A protein surface built largely of β-strands poses a chemical problem: a partner must satisfy exposed backbone groups while also suiting a patchwork of greasy and charged side chains. Here that surface belongs to a DUF3251 domain-containing protein from Flavobacteriaceae, and the partner is a 64-residue minibinder.

Target: MNKLIIITLLTLLISSCTDINQTENKIAEIENLRAENDSLKKIVSEIKNKYVFDSLTVRDIPSYKNSYELNSNIAGEIVFVGYNKDKQNTSIIMIDSISYNPKKLYNPDTLKLKNGGFHYVKKMDAERVYWKMEIQTEHQYGKKFEGILTNAAQVKIN

Starting binder: MEITIEKQLSETVTVRLIIRYDDDGNVSSVERLVIKLADESDELAEEALELIEELGEAAFDANN

Predicted starting complex, target first:
């Protein structure tokens, strides 16, 4: 008797199972996405403790001599140089001096990034010449580098 | 020839000194770098900068 009732119940059961399966599939997908998100957050957190650069170049740093004799050797060092192209994330500022509390740069001159490098010129107008820079670089996913570079050079003593 | 000395003074401050010599053995240049972790106190970095600048000057003077 009641084939219609059985068919109606089966249809309701099938509809319920289908709705439940879709909900369970979406819950499983949400759980998988959350697990992937947690894994990615861990990777990002680990990268945060490293310096990150979006660009790379190569520089040749030869050993320096004013002249070379025939059959002598020339030596040098090839280095990979990482840098960030976005100027808002990197600054090199030539300064005369720095003070603290509060931090203040005296006579700052911000260098411009050109072809992967920051170029400067310093005239040797004394026996010993000094030049100083504040150096900062960062990437949104890595840690920030901050430093003060102070250089000195002395004219050759004859 | 060059001599490089790098030392971590604290968890937050590192210093590096590079002394370069000419062919006659005289000091020709000195490079001094103080690295400080961001958002940390400047006091140790300021003291380190003064010290490493003094050491560089002493290197120049010691070769006279």

All structures and binding effects described here are computed, not measured.

The binder's third strand pairs with target residues Glu146 to Gln154, and its helix runs alongside, from target Tyr100 to Arg128. Each candidate mutates the baseline, the best binder so far, and is compared with it.

## Candidate 1

Problem: What does E57Q do in the helix?

Solution: The candidate is expected to be a much weaker binder. Glu57 forms a salt bridge with target Arg128 and hydrogen-bonds to Tyr130; with glutamine, no reliable complex emerges. The side chains are similar in size, so the missing charge is the likely cause.

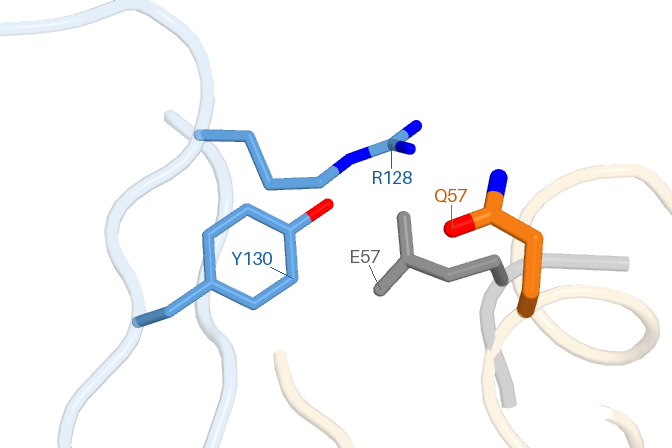
E57Q beside target Arg128 and Tyr130, with the old side chain gray, the new one orange and target residues blue. Each close-up shows one of several predicted models, with close polar atoms joined by dashes; the description keeps to bonds found in a majority of the models.

## Candidate 2

Problem: How do the helix mutations E57Y and F60W fare?

Solution: The predicted effect is strongly negative, and the binder finds no dependable placement. Tyrosine cannot replace the salt bridge to target Arg128. Tryptophan adds bulk where Phe60 meets target Arg128 and Ala152 to Gln154, though losing the charge may be explanation enough.

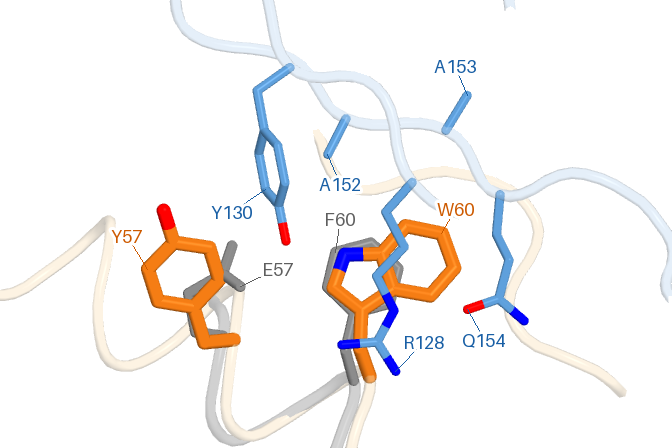
E57Y and F60W with target Arg128, Tyr130, Ala152, Ala153 and Gln154.

## Candidate 3

Problem: What follows from S28T, V30I and V34F in the pairing strand?

Solution: The modelled interaction gets much weaker. All three positions keep their backbone hydrogen bonds, and Phe34 adds packing against target Ile148. However, binder Arg32 and Glu53 each lose a contact with target Thr150, and Ala38 leaves target Lys144. The extra bulk may shift the fit.

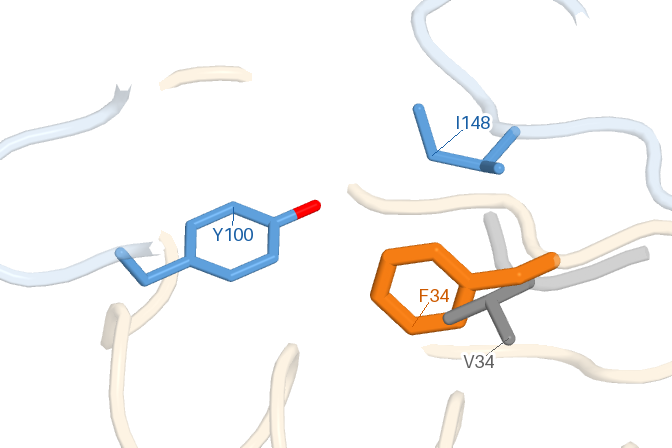
V34F with target Tyr100 and Ile148.

## Candidate 4

Problem: What happens with R32H in the strand and D42I in the helix?

Solution: This candidate is expected to be a weaker binder. His32 retains the hydrogen bonds to target Thr150, and Ile42 still rests on target Tyr100. Binder Asp39 now approaches target Glu146, a possible repulsion, while Ala38 loses target Lys144. Neither mutation can be singled out.

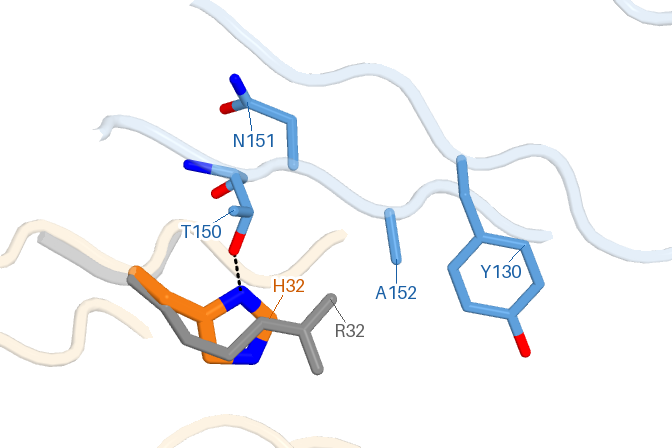
R32H with target Tyr130, Thr150, Asn151 and Ala152.

## Candidate 5

Problem: What comes of R32S in the strand and E43D in the helix?

Solution: The predicted effect is positive, and this becomes the baseline. Ser32 keeps only the backbone pairing with target Thr150, which gains a hydrogen bond from binder Glu53. Asp43, replacing a residue with no lasting contact, bonds to target Asn101, although binder Asp61 loses its bridge to Arg128. Removing arginine may suit this lysine- and arginine-rich surface, but either mutation could be responsible.

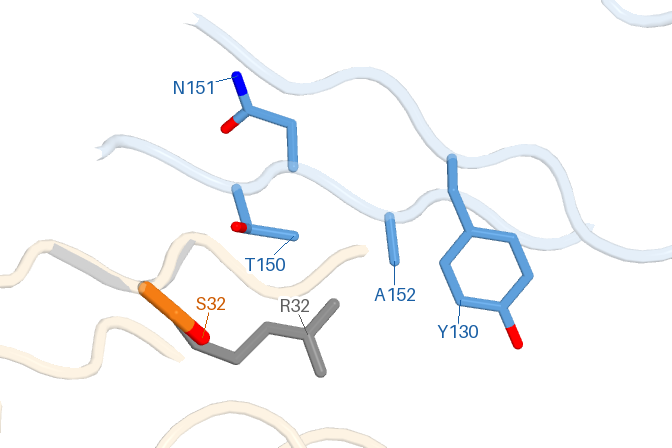
R32S with target Tyr130, Thr150, Asn151 and Ala152.

## Candidate 6

Problem: What does F60L do near the helix's end?

Solution: The modelled interaction gets stronger, so Leu60 is carried forward. Leucine gives up phenylalanine's contacts with target Ala152 and Ala153 but keeps Arg128 and Gln154. The backbones of binder Leu60 and Val27 now hydrogen-bond to Gln154, and Asp61 regains its salt bridge. The smaller hydrophobic side chain probably lets these polar partners settle together.

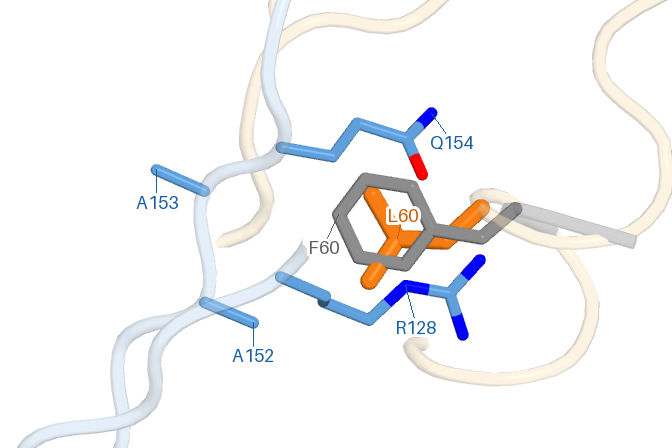
F60L with target Arg128, Ala152, Ala153 and Gln154.

## Candidate 7

Problem: How do S28P and L37A, at opposite ends of the strand, fare?

Solution: The predicted effect is neutral, and the baseline stays. Proline lacks an amide hydrogen, yet position 28 still pairs with target Gln154, presumably through its carbonyl. Ala37 loses leucine's contact with target Lys143, which appears dispensable.

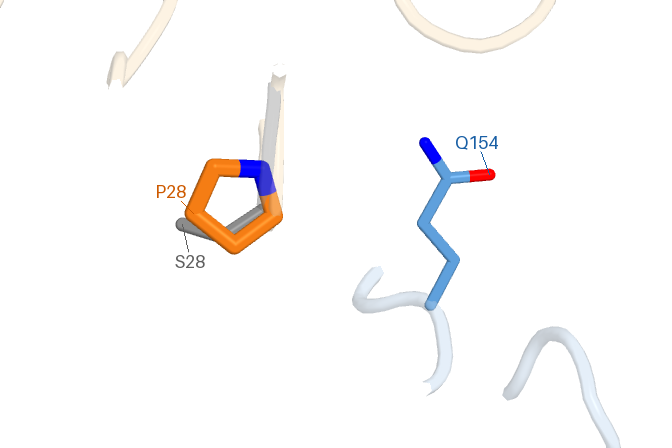
S28P with target Gln154.

## Candidate 8

Problem: What follows from D42F, E46V and E53L along the helix?

Solution: The candidate is expected to be a far weaker binder, with no trustworthy docked structure. Asp42 and Glu46 lie against target Tyr100, while Glu53 bridges to Lys132 and bonds to Thr150. Replacing three acids with hydrophobic residues probably spoils the charge match, even though it removes Asp42 from beside target Glu146.

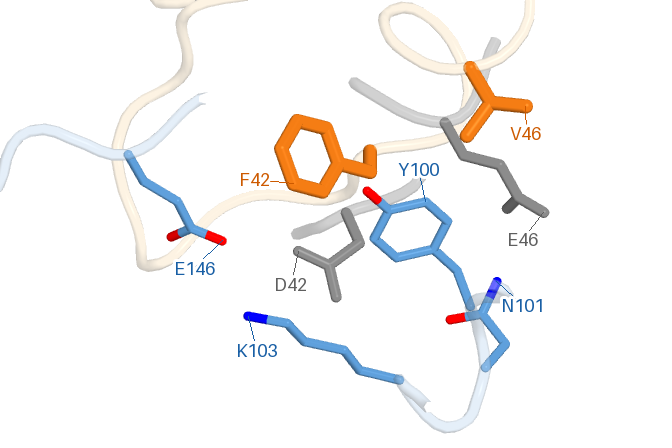
D42F and E46V with target Tyr100, Asn101, Lys103 and Glu146.

## Candidate 9

Problem: What happens with V30T in the strand and E46A in the helix?

Solution: The modelled interaction is essentially unchanged, and neither mutation is kept. Thr30 preserves the backbone pairing with target Ala152, and Ala46 still touches target Tyr100. Position 46 apparently needs no charge.

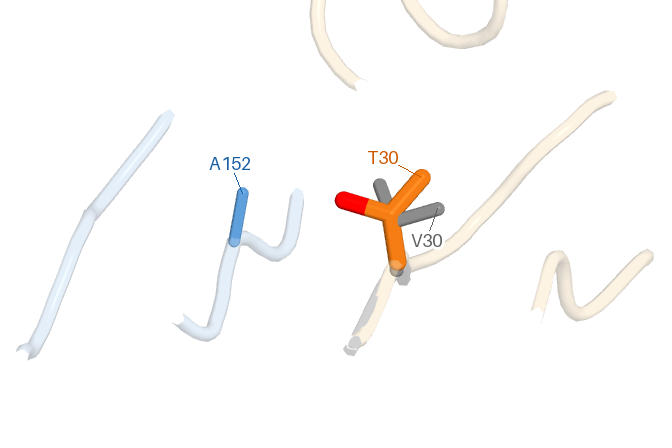
V30T with target Ala152.

## Candidate 10

Problem: What comes of V15I in the second strand and I35L in the third?

Solution: The predicted effect is negligible, leaving the baseline in place. Position 15 has no persistent target contact either way. Leu35 meets target Phe145 as isoleucine does, consistent with their similar size and greasiness.

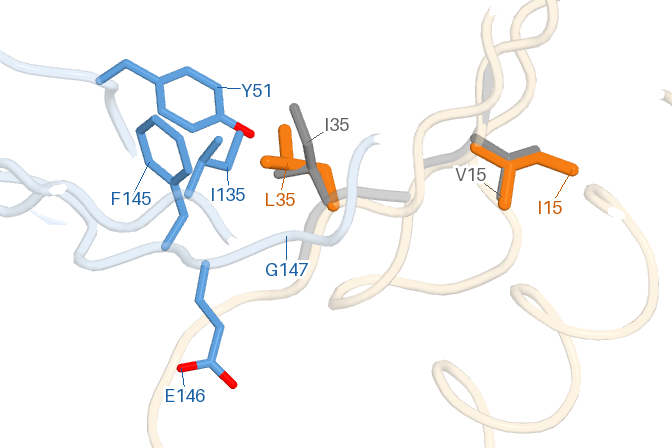
I35L and V15I with target Tyr51, Ile135, Phe145, Glu146 and Gly147.

## Candidate 11

Problem: What does L60E do in the helix?

Solution: The modelled interaction gets far weaker. Glu60 gains a salt bridge to target Arg128 and a hydrogen bond to Tyr130, but both it and binder Val27 lose target Gln154. At the strand's other end, Ala38 unpairs from target Lys144. The acid may compete with binder Glu57 and pull the binder out of position.

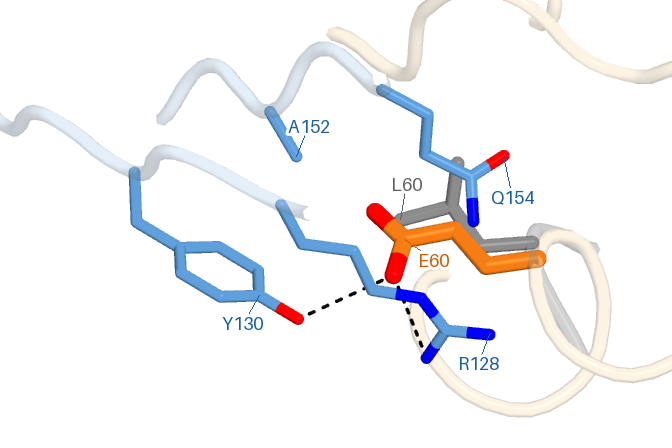
L60E with target Arg128, Tyr130, Ala152 and Gln154.

## Candidate 12

Problem: How does strand mutation L33V fare alongside E46F and L60Y in the helix?

Solution: The predicted effect is strongly negative, and no convincing complex forms. The original residues rest on target Leu149, Tyr100, and Arg128 with Gln154, respectively. Shortening one side chain and enlarging two could upset the packing, but their shares are unknown.

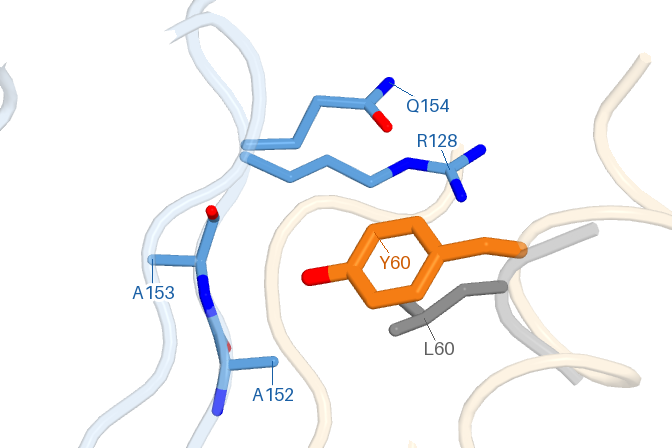
L60Y with target Arg128, Ala152, Ala153 and Gln154.

## Candidate 13

Problem: What follows from the strand mutations V30T, I35F and L37P?

Solution: This candidate is expected to be a stronger binder and becomes the baseline. The three positions keep their target partners, Ala152, Phe145 and Lys143, so contacts alone do not explain the gain. Phe35 may pack better against the target's ring, and Pro37 may stiffen the strand's end. V30T belongs to an earlier neutral pair, making it a less likely cause.

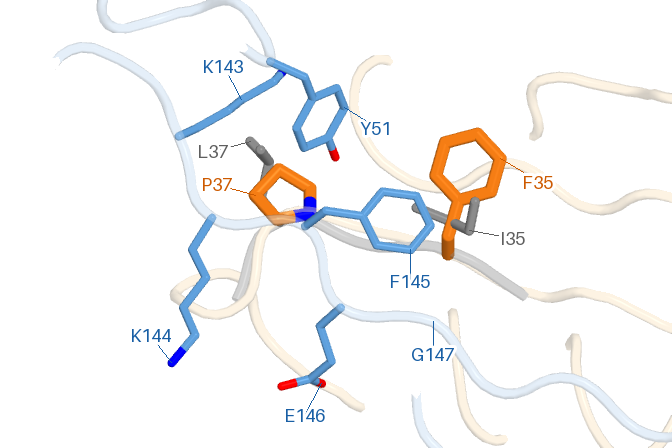
I35F and L37P with target Tyr51, Lys143, Lys144, Phe145, Glu146 and Gly147.

## Candidate 14

Problem: What happens with loop mutation V27T and strand mutations S28M and V34L?

Solution: The modelled interaction gets weaker. Hydrogen bonds to target Gln154 and Ile148 persist, and binder Phe35 reaches target Tyr51, while Ala38 loses its packing on Glu146. The contacts give no clear reason. As in candidate 3, positions 28 and 34 both grow, so crowding is possible.

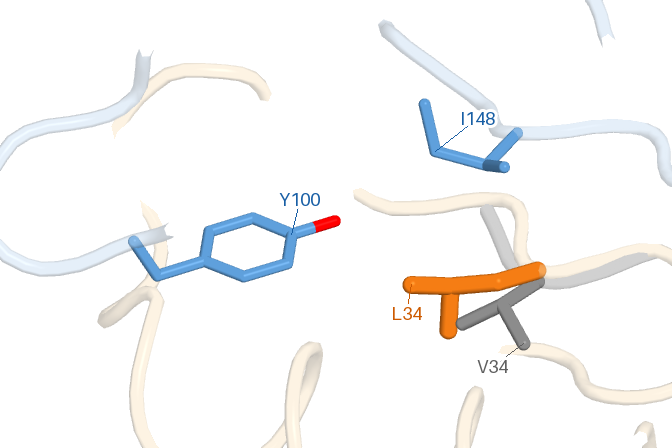
V34L with target Tyr100 and Ile148.

## Candidate 15

Problem: What comes of S32H in the strand with L49V and L60Y in the helix?

Solution: The predicted effect is about neutral, so the baseline stands. His32 adds contacts with target Thr150, and Val49 still meets Ile148. Tyr60 packs against target Arg128 and Gln154 but loses its hydrogen bond to the latter, and binder Asp61 loses its salt bridge. Gains and losses may cancel. Tolerance of His32 and Tyr60 here suggests that their companion mutations matter in candidates 4 and 12.

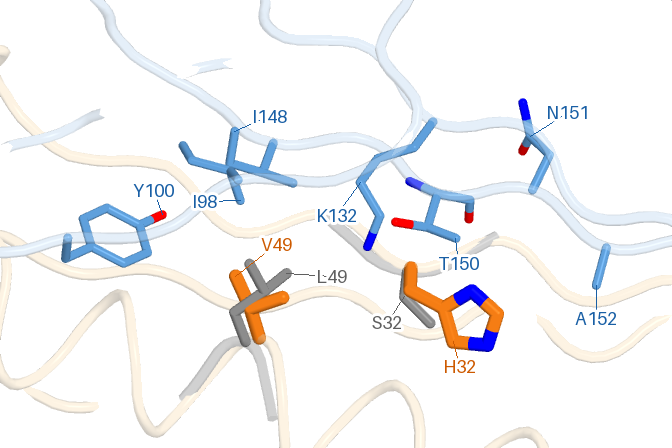
S32H and L49V with target Ile98, Tyr100, Lys132, Ile148, Thr150, Asn151 and Ala152.

## Candidate 16

Problem: How do S32A and K36L in the strand fare with E53Y in the helix?

Solution: The predicted effect is negative. Positions 32 and 36 stay paired through the backbone, but Leu36 cannot form lysine's salt bridge with target Glu146. Tyr53 loses target Lys132 and Thr150, and binder Pro37 and Ala38 also disengage. These losses plausibly outweigh new helix contacts with target Tyr100 and Asn101.

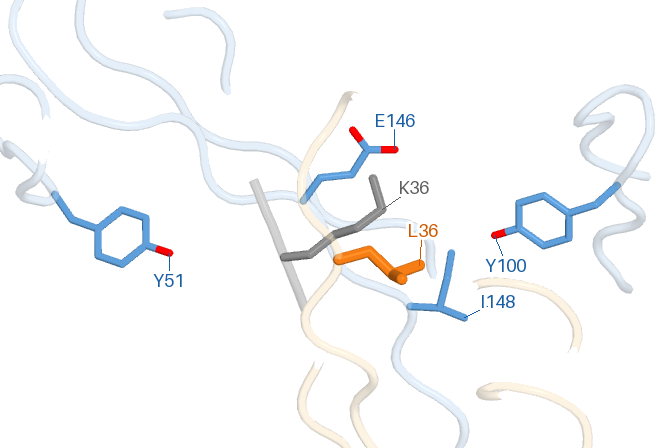
K36L with target Tyr51, Tyr100, Glu146 and Ile148.

## What the target wants

The best design is candidate 13, carrying V30T, R32S, I35F, L37P, E43D and F60L. It is expected to be a much stronger binder than the start, and its interface is modelled with confidence.

Final binder: MEITIEKQLSETVTVRLIIRYDDDGNVSSTESLVFKPADESDDLAEEALELIEELGEAALDANN

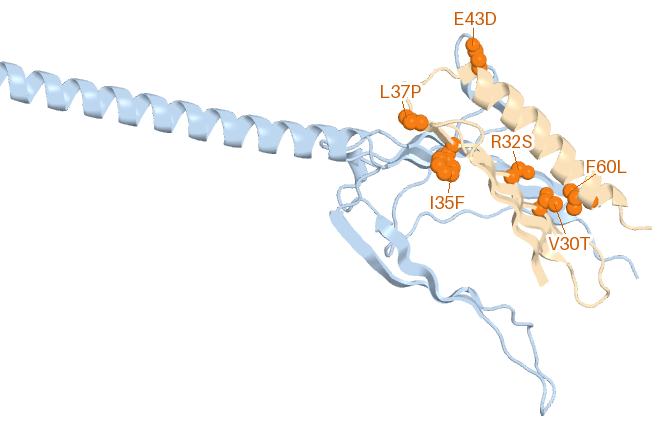
The whole final complex, with the target pale blue, the binder pale orange and side chains that differ from the start as orange spheres.

The predictions favor a binder strand whose even positions, 28 to 38, pair with the target backbone from Gln154 to Lys144. Hydrophobic residues at binder positions 33, 35 and 49 cover target Leu149, Phe145 and Ile148. The best design has serine at 32, phenylalanine at 35 and proline at 37, though none is tested alone.

The clearest preferences are for binder Glu57 opposite target Arg128 and Tyr130, and a moderately sized hydrophobic residue, leucine, at 60. Combined mutations also support keeping binder Glu53 opposite target Lys132 and Lys36 opposite target Glu146.

The predictions argue against neutralizing Glu57, putting glutamate at 60 or stripping several acids from the helix. Less certainly, they also disfavor enlarging positions 28 and 34 together.